Researcher: The target is a Hyphomicrobiales protein annotated as signal recognition particle: MNKLVMIGMTFLLLGANAQAQDFEMMQLAQNLGDVLASEEPCGLTYDQDAIAAFIADKVPADDMGFNSDLSTMTMGASYMFANMSGSQKTAHCAQTERVAKSYGFIQ

The starting nanobody, numbered sequentially along its chain, is: QVQLVESGGGLVQAGGSLRLSCAASGFGSRIRNARWYRQAPGKEREWVAAIYVLVGKAYYADSVKGRFTISRDNAKNTVYLQMNSLKPEDTAVYYCNVQLSFLATPEYDYWGQGTQVTVSA

The predicted pose of the binder on its target:
Amino acid sequence: MNKLVMIGMTFLLLGANAQAQDFEMMQLAQNLGDVLASEEPCGLTYDQDAIAAFIADKVPADDMGFNSDLSTMTMGASYMFANMSGSQKTAHCAQTERVAKSYGFIQ
Amino acid sequence: QVQLVESGGGLVQAGGSLRLSCAASGFGSRIRNARWYRQAPGKEREWVAAIYVLVGKAYYADSVKGRFTISRDNAKNTVYLQMNSLKPEDTAVYYCNVQLSFLATPEYDYWGQGTQVTVSA
Repeated sequence: MNKLVMIGMTFLLLGANAQAQDFEMMQLAQNLGDVLASEEPCGLTYDQDAIAAFIADKVPADDMGFNSDLSTMTMGASYMFANMSGSQKTAHCAQTERVAKSYGFIQ
Repeated sequence: QVQLVESGGGLVQAGGSLRLSCAASGFGSRIRNARWYRQAPGKEREWVAAIYVLVGKAYYADSVKGRFTISRDNAKNTVYLQMNSLKPEDTAVYYCNVQLSFLATPEYDYWGQGTQVTVSA
């Protein structure tokens, strides 16, 4: 392995500021919240162990705000879904299924 | 049917200020979150700032922290980037990137066309 690859990974992990990490975690909370909020209304059933593994893999253990942010984003996503037309719901649920499969929540 | 309008770029002397605007219009265009990126000639596009409306939180790259402020006006469906204490290194095309609530798919983003900011010494 060359020094550039090691430096690149170290720079991304150790050189990123707290704001950049918090922004990335907020984006994750929004994306995950959208998928979680859509499980029941889209007629999907997620693997609960897969959700836990996904969070353990993506979210640093010391991120004390992630669960609160996720809860807020999930609630907002539920509100948005409820206000969609039937055709919008159909399109949204088709995309949700693709993303949930990509996350490993369904097969 | 959704339109983004970026404005506020221009030429300014070092130490000056500019305010960029990114306005969304059209059915289903309510801004859920917004981000500003910039790209200088010969460089990769880089993230500058972000705001997430629902949680009311804003985030900044180290290079602009303390000088730039991202904000929004929900009534106008508009996001602003206030840029103070501008440096020649801030010269770039600035792009807004928004996610809209009406088309709430997890991966759906809209990009503005960009507005030039030029900071002279």

Modeller: Every structure and outcome here is a computed prediction, not a laboratory measurement.

Researcher: Is the binder's Arg32Ser variant predicted to strengthen or weaken binding?

Modeller: Predicted to weaken it. In CDR1, Arg32 forms a salt bridge with target Asp34 and lies against Gln30 and Met80. Short, uncharged serine only grazes target Gln30, and the binder shifts.

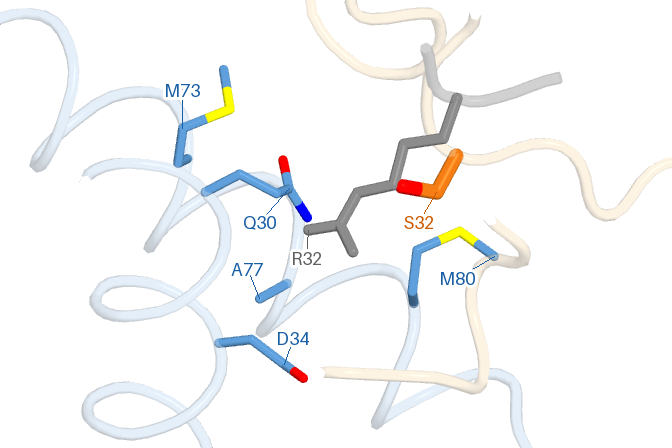
Arg32Ser, old side chain gray and new orange, with target Gln30, Asp34 and Met80 in blue. Each close-up shows one of several predicted models, with close polar atoms joined by dashes; the text follows the consensus of the predictions, so the two can differ.

Researcher: Does Phe102Asn retain, exceed or fall short of the parent sequence's binding?

Modeller: It is predicted to fall short. This CDR3 ring rests on target Gln88, whereas asparagine merely brushes target Asp34, suggesting a loss of useful packing.

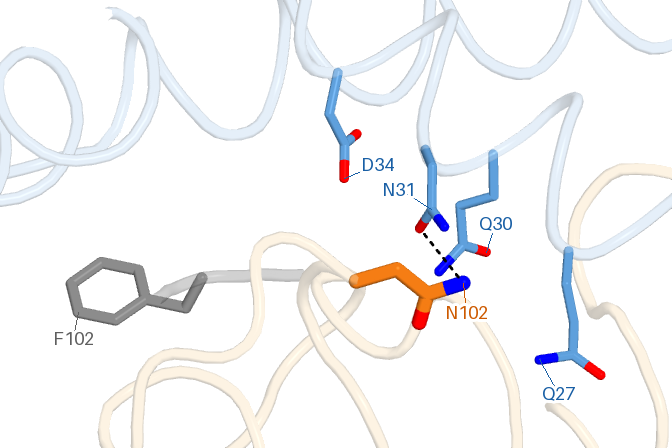
Phe102Asn, with the old binder overlaid on the new pose, beside target Asn31 and Asp34.

Researcher: Is Tyr52Leu with Val55Ala deleterious to binding?

Modeller: No, it is predicted to be neutral, and the parent sequence stays. In CDR2, leucine keeps target Phe23 and Met26 but loses Gln27 and Met73, while alanine makes no lasting contact. New contacts in the shifted pose may compensate.

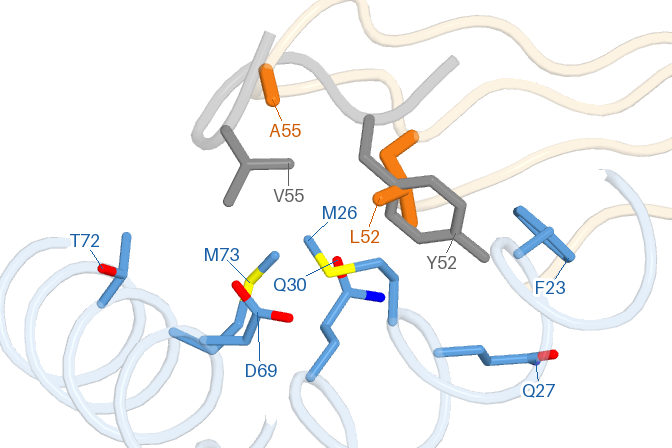
Tyr52Leu and Val55Ala with target Phe23, Met26, Gln27 and Met73.

Researcher: Should Tyr52Met with Leu54Tyr strengthen or weaken binding?

Modeller: Neither; predicted binding stays about the same, and the pair is not kept. Methionine covers target Phe23, Met26 and Met73, plausibly standing in for the ring. Binder residue 54 trades target Thr72 and Met73 for Met80.

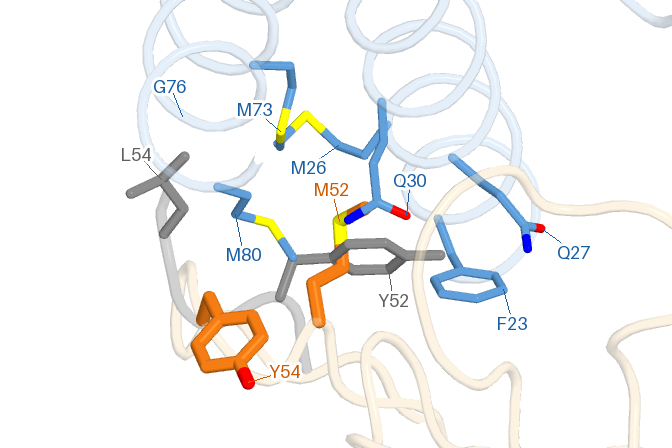
Tyr52Met and Leu54Tyr with target Phe23, Met26, Met73 and Met80.

Researcher: Does Tyr52Phe match, exceed or fall short of the parent sequence?

Modeller: It far exceeds it in predicted binding and becomes the parent sequence. The ring keeps its packing and adds target Gln30. The hydroxyl's hydrogen bond to target Gln27 goes, but binder Asn33 supplies one. The patch of target Phe23, Met26 and Met73 probably prefers a wholly nonpolar ring.

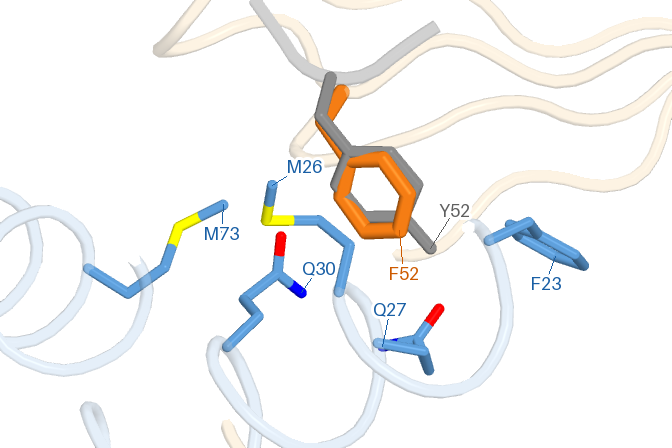
Tyr52Phe with target Phe23, Met26, Gln27, Gln30 and Met73.

Researcher: Is Phe102Tyr with Ala104Lys deleterious?

Modeller: Yes, severely, in the prediction. Tyrosine settles on target Asn31 and Asp34, and lysine finds no stable partner. The binder moves, and its Gln99 loses a hydrogen bond to target Gln30. Neither substitution can be blamed alone.

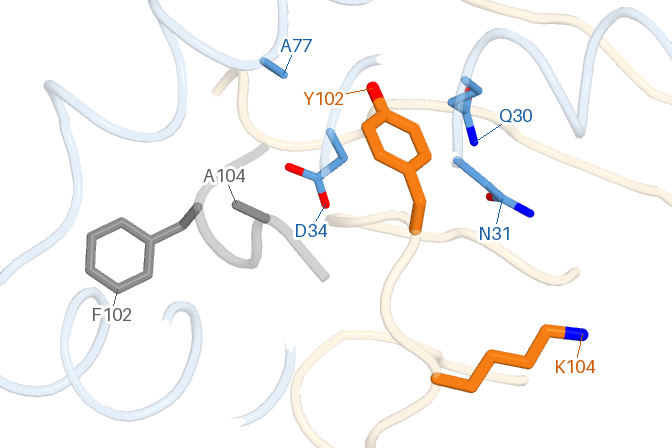
Phe102Tyr and Ala104Lys, with the old binder overlaid on the new pose, beside target Asn31 and Asp34.

Researcher: Is Leu103Ser expected to strengthen or weaken binding?

Modeller: Expected to weaken it. This CDR3 leucine has no consistent contact, and serine only skims target Asn31 and Asp34 in a shifted pose. The contacts do not explain the decline.

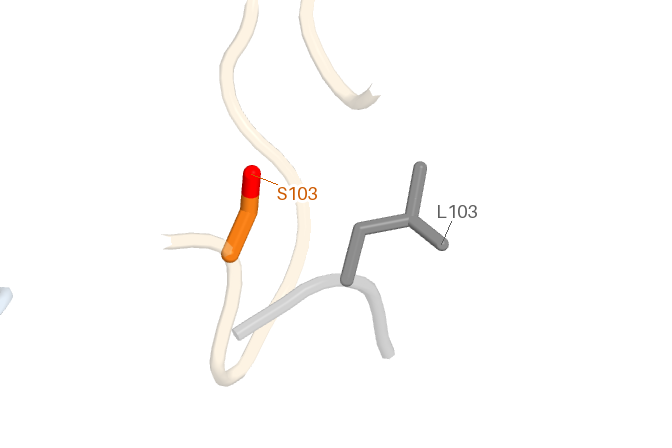
Leu103Ser, with no target residue near enough to draw.

Researcher: Does Ser101Gly with Leu103Ser retain, exceed or fall short of the parent sequence's binding?

Modeller: It is predicted to exceed it, and both substitutions carry forward. Binder Ser103 now hydrogen-bonds to target Gln30, Asn31 and Asp34, and binder Ala104 gains a backbone hydrogen bond to target Gln95. Residue 101 hardly meets the target in either form. Since Leu103Ser alone fares worse, glycine's flexibility may let the loop position the serine.

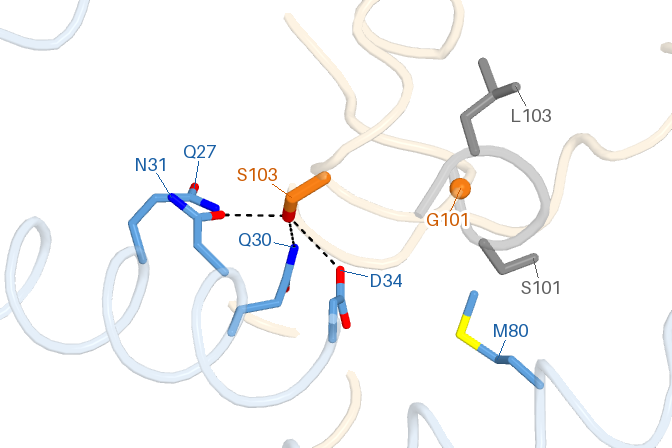
Ser101Gly and Leu103Ser, with the old binder overlaid on the new pose, beside target Gln30, Asn31, Asp34 and Met80.

Researcher: Is Phe102Tyr with Ser103Gln deleterious?

Modeller: Yes, predicted binding drops. Binder Phe102 now nestles among target Asp34, Ala77, Met80, Phe81, Met84 and His92; tyrosine keeps only the methionines. Glutamine loses serine's hydrogen bonds, perhaps because it is too long. Either change could be responsible.

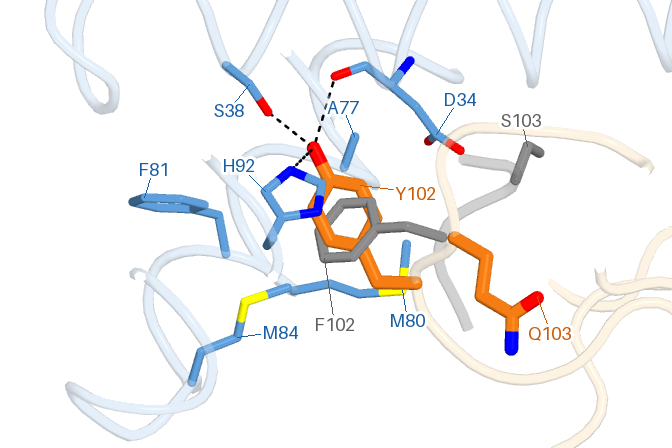
Phe102Tyr and Ser103Gln with target Asp34, Met80, Phe81 and Met84.

Researcher: Should Tyr59Leu strengthen or weaken binding?

Modeller: It is predicted to weaken it. This CDR2 tyrosine spans target Asp22, Phe23 and Met26. Leucine exchanges target Met26 for Gln19, so the broad ring may fit this helical surface better.

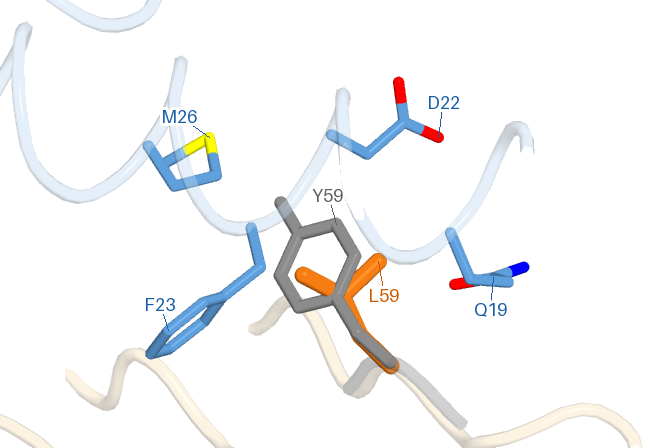
Tyr59Leu with target Gln19, Asp22, Phe23 and Met26.

Researcher: Does Phe27Tyr with Tyr59Thr match, exceed or fall short of the parent sequence?

Modeller: Its modelled binding falls far short. Either ring at CDR1 position 27 only grazes target Gln88, while threonine scarcely reaches target Asp22, Phe23 and Met26. That lost packing is the likelier cause, though this variant does not isolate it.

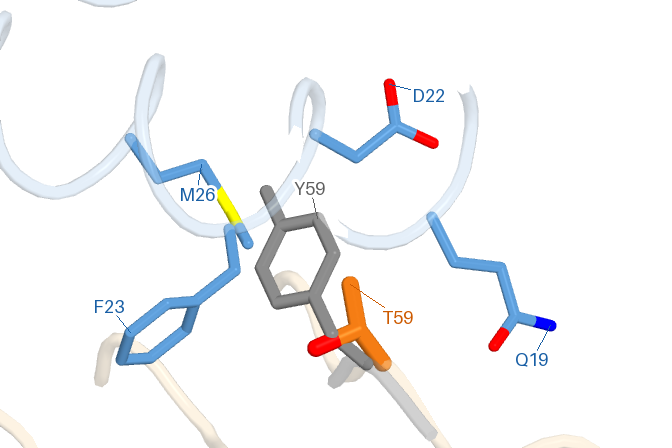
Tyr59Thr with target Gln19, Asp22, Phe23 and Met26.

Researcher: Is Asn33Tyr with Leu54Ser deleterious?

Modeller: Yes, it is predicted to be. CDR1 residue 33 switches its hydrogen bond from target Gln30 to Gln27, and small, polar serine gives up leucine's packing against target Thr72 and Met73. Both may contribute.

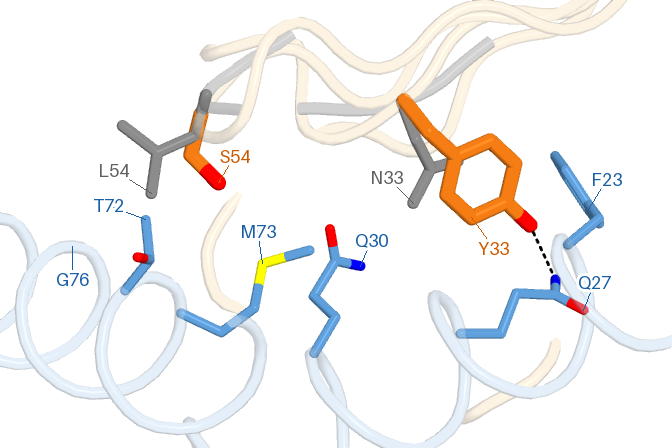
Asn33Tyr and Leu54Ser with target Gln27, Gln30, Thr72 and Met73.

Researcher: Is Leu54Phe predicted to strengthen or weaken binding?

Modeller: Predicted to weaken it. The ring lies on target Gly76 instead of Thr72 and Met73, and CDR3 loses hydrogen bonds to target Gln30 and Gln95. Shape seems to matter here as well as hydrophobicity.

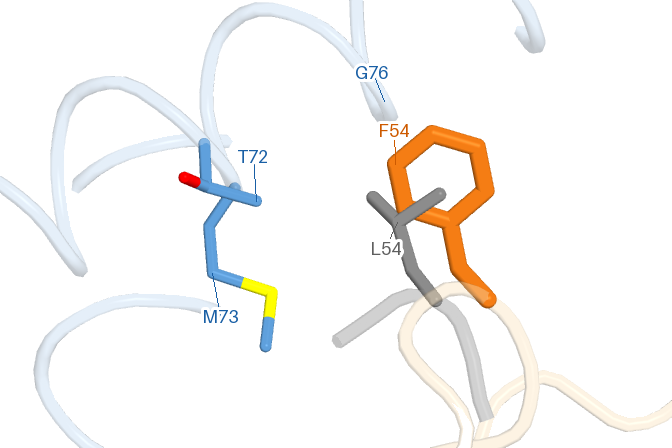
Leu54Phe with target Thr72, Met73 and Gly76.

Researcher: Does Phe52Asn retain, exceed or fall short of the parent sequence's binding?

Modeller: It falls far short in the prediction. Asparagine keeps target Met26 and hydrogen-bonds to Gln30, but loses the ring's packing on Phe23, Gln27 and Met73, and the pose changes. A polar contact apparently cannot replace that nonpolar coverage.

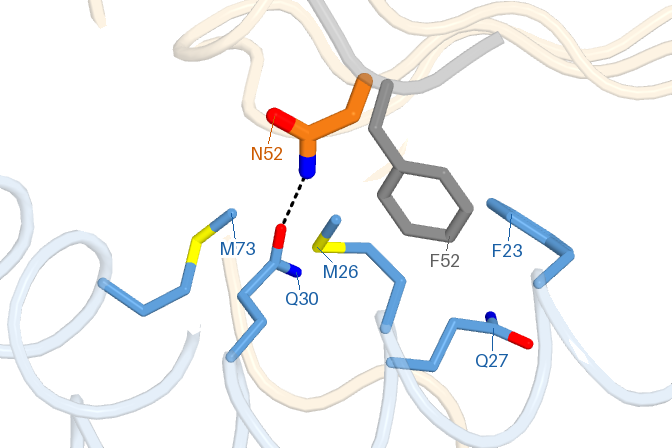
Phe52Asn with target Phe23, Met26, Gln30 and Met73.

Researcher: Is Arg32Tyr deleterious?

Modeller: Yes, predicted binding falls sharply. The salt bridge to target Asp34 and packing on Met80 disappear, and the binder shifts. As serine also fares worse, arginine's charge and flexible reach probably both count.

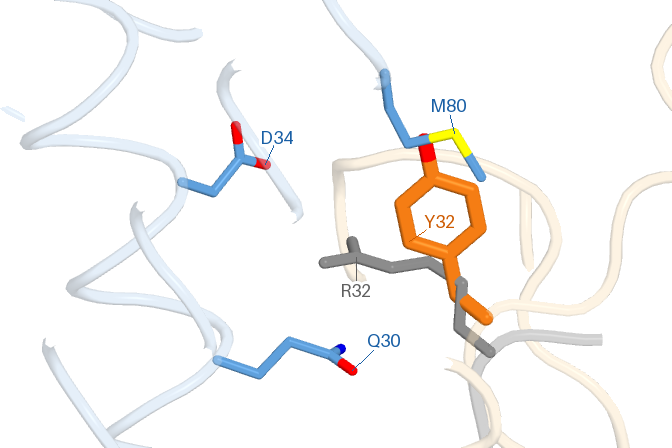
Arg32Tyr with target Gln30, Asp34 and Met80.

Researcher: Should Val55Ile with Tyr59His strengthen or weaken binding?

Modeller: It is predicted to weaken it greatly. Yet both positions keep their partners, and isoleucine adds target Asp69. Binder framework Lys65 leaves target Gln19, but the contacts do not account for so large a drop.

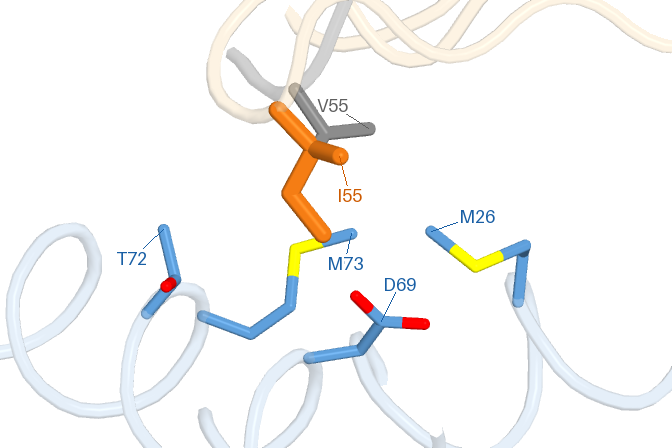
Val55Ile with target Met26, Asp69, Thr72 and Met73.

Researcher: Does Lys57Leu with Ser103Tyr match, exceed or fall short of the parent sequence?

Modeller: Its predicted binding falls short. Leucine removes CDR2's salt bridge to target Asp69. Tyrosine reaches target Val35, His92 and Thr96, among others, but forfeits serine's hydrogen bonds to target Gln30 and Asn31. The added packing seemingly cannot offset the combined losses.

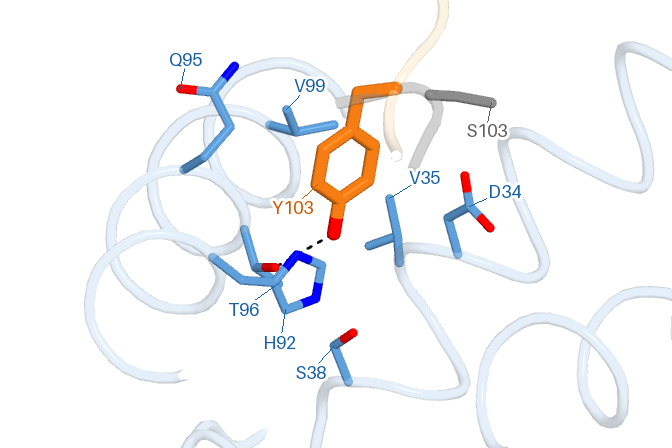
Ser103Tyr with target Asp34, Val35, His92 and Thr96.

Researcher: Which design is best overall?

Modeller: The variant carrying Tyr52Phe, Ser101Gly and Leu103Ser, which has a confidently modelled interface and is predicted to bind far better than the start: QVQLVESGGGLVQAGGSLRLSCAASGFGSRIRNARWYRQAPGKEREWVAAIFVLVGKAYYADSVKGRFTISRDNAKNTVYLQMNSLKPEDTAVYYCNVQLGFSATPEYDYWGQGTQVTVSA

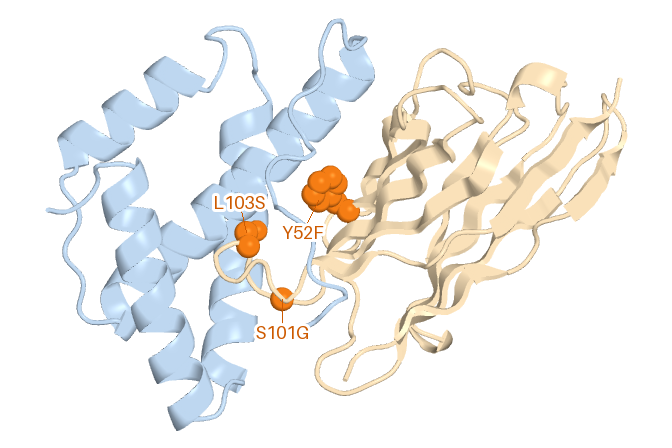
The final complex, target pale blue and binder pale orange, with side chains that differ from the start as orange spheres.

Researcher: What does this target want from a binder?

Modeller: The predictions favor nonpolar coverage of target Phe23, Met26 and Met73, with phenylalanine at binder position 52 flanked by aliphatic Leu54 and Val55 and aromatic Tyr59. They favor positive side chains opposite the target's aspartates: Arg32 at target Asp34 and, less certainly, Lys57 at target Asp69.

In CDR3, they favor Gly101 together with Ser103, whose small polar side chain sits by target Gln30, Asn31 and Asp34, while binder Phe102 rests against target Met80, Phe81 and Met84.

They disfavor removing the charge at binder position 32, small polar residues at 52 or 102, phenylalanine at 54, smaller replacements for Tyr59, and Ser103 without Gly101. Variants with tyrosine at 102 or larger replacements for Ser103 also fare worse, though that evidence comes only from paired substitutions.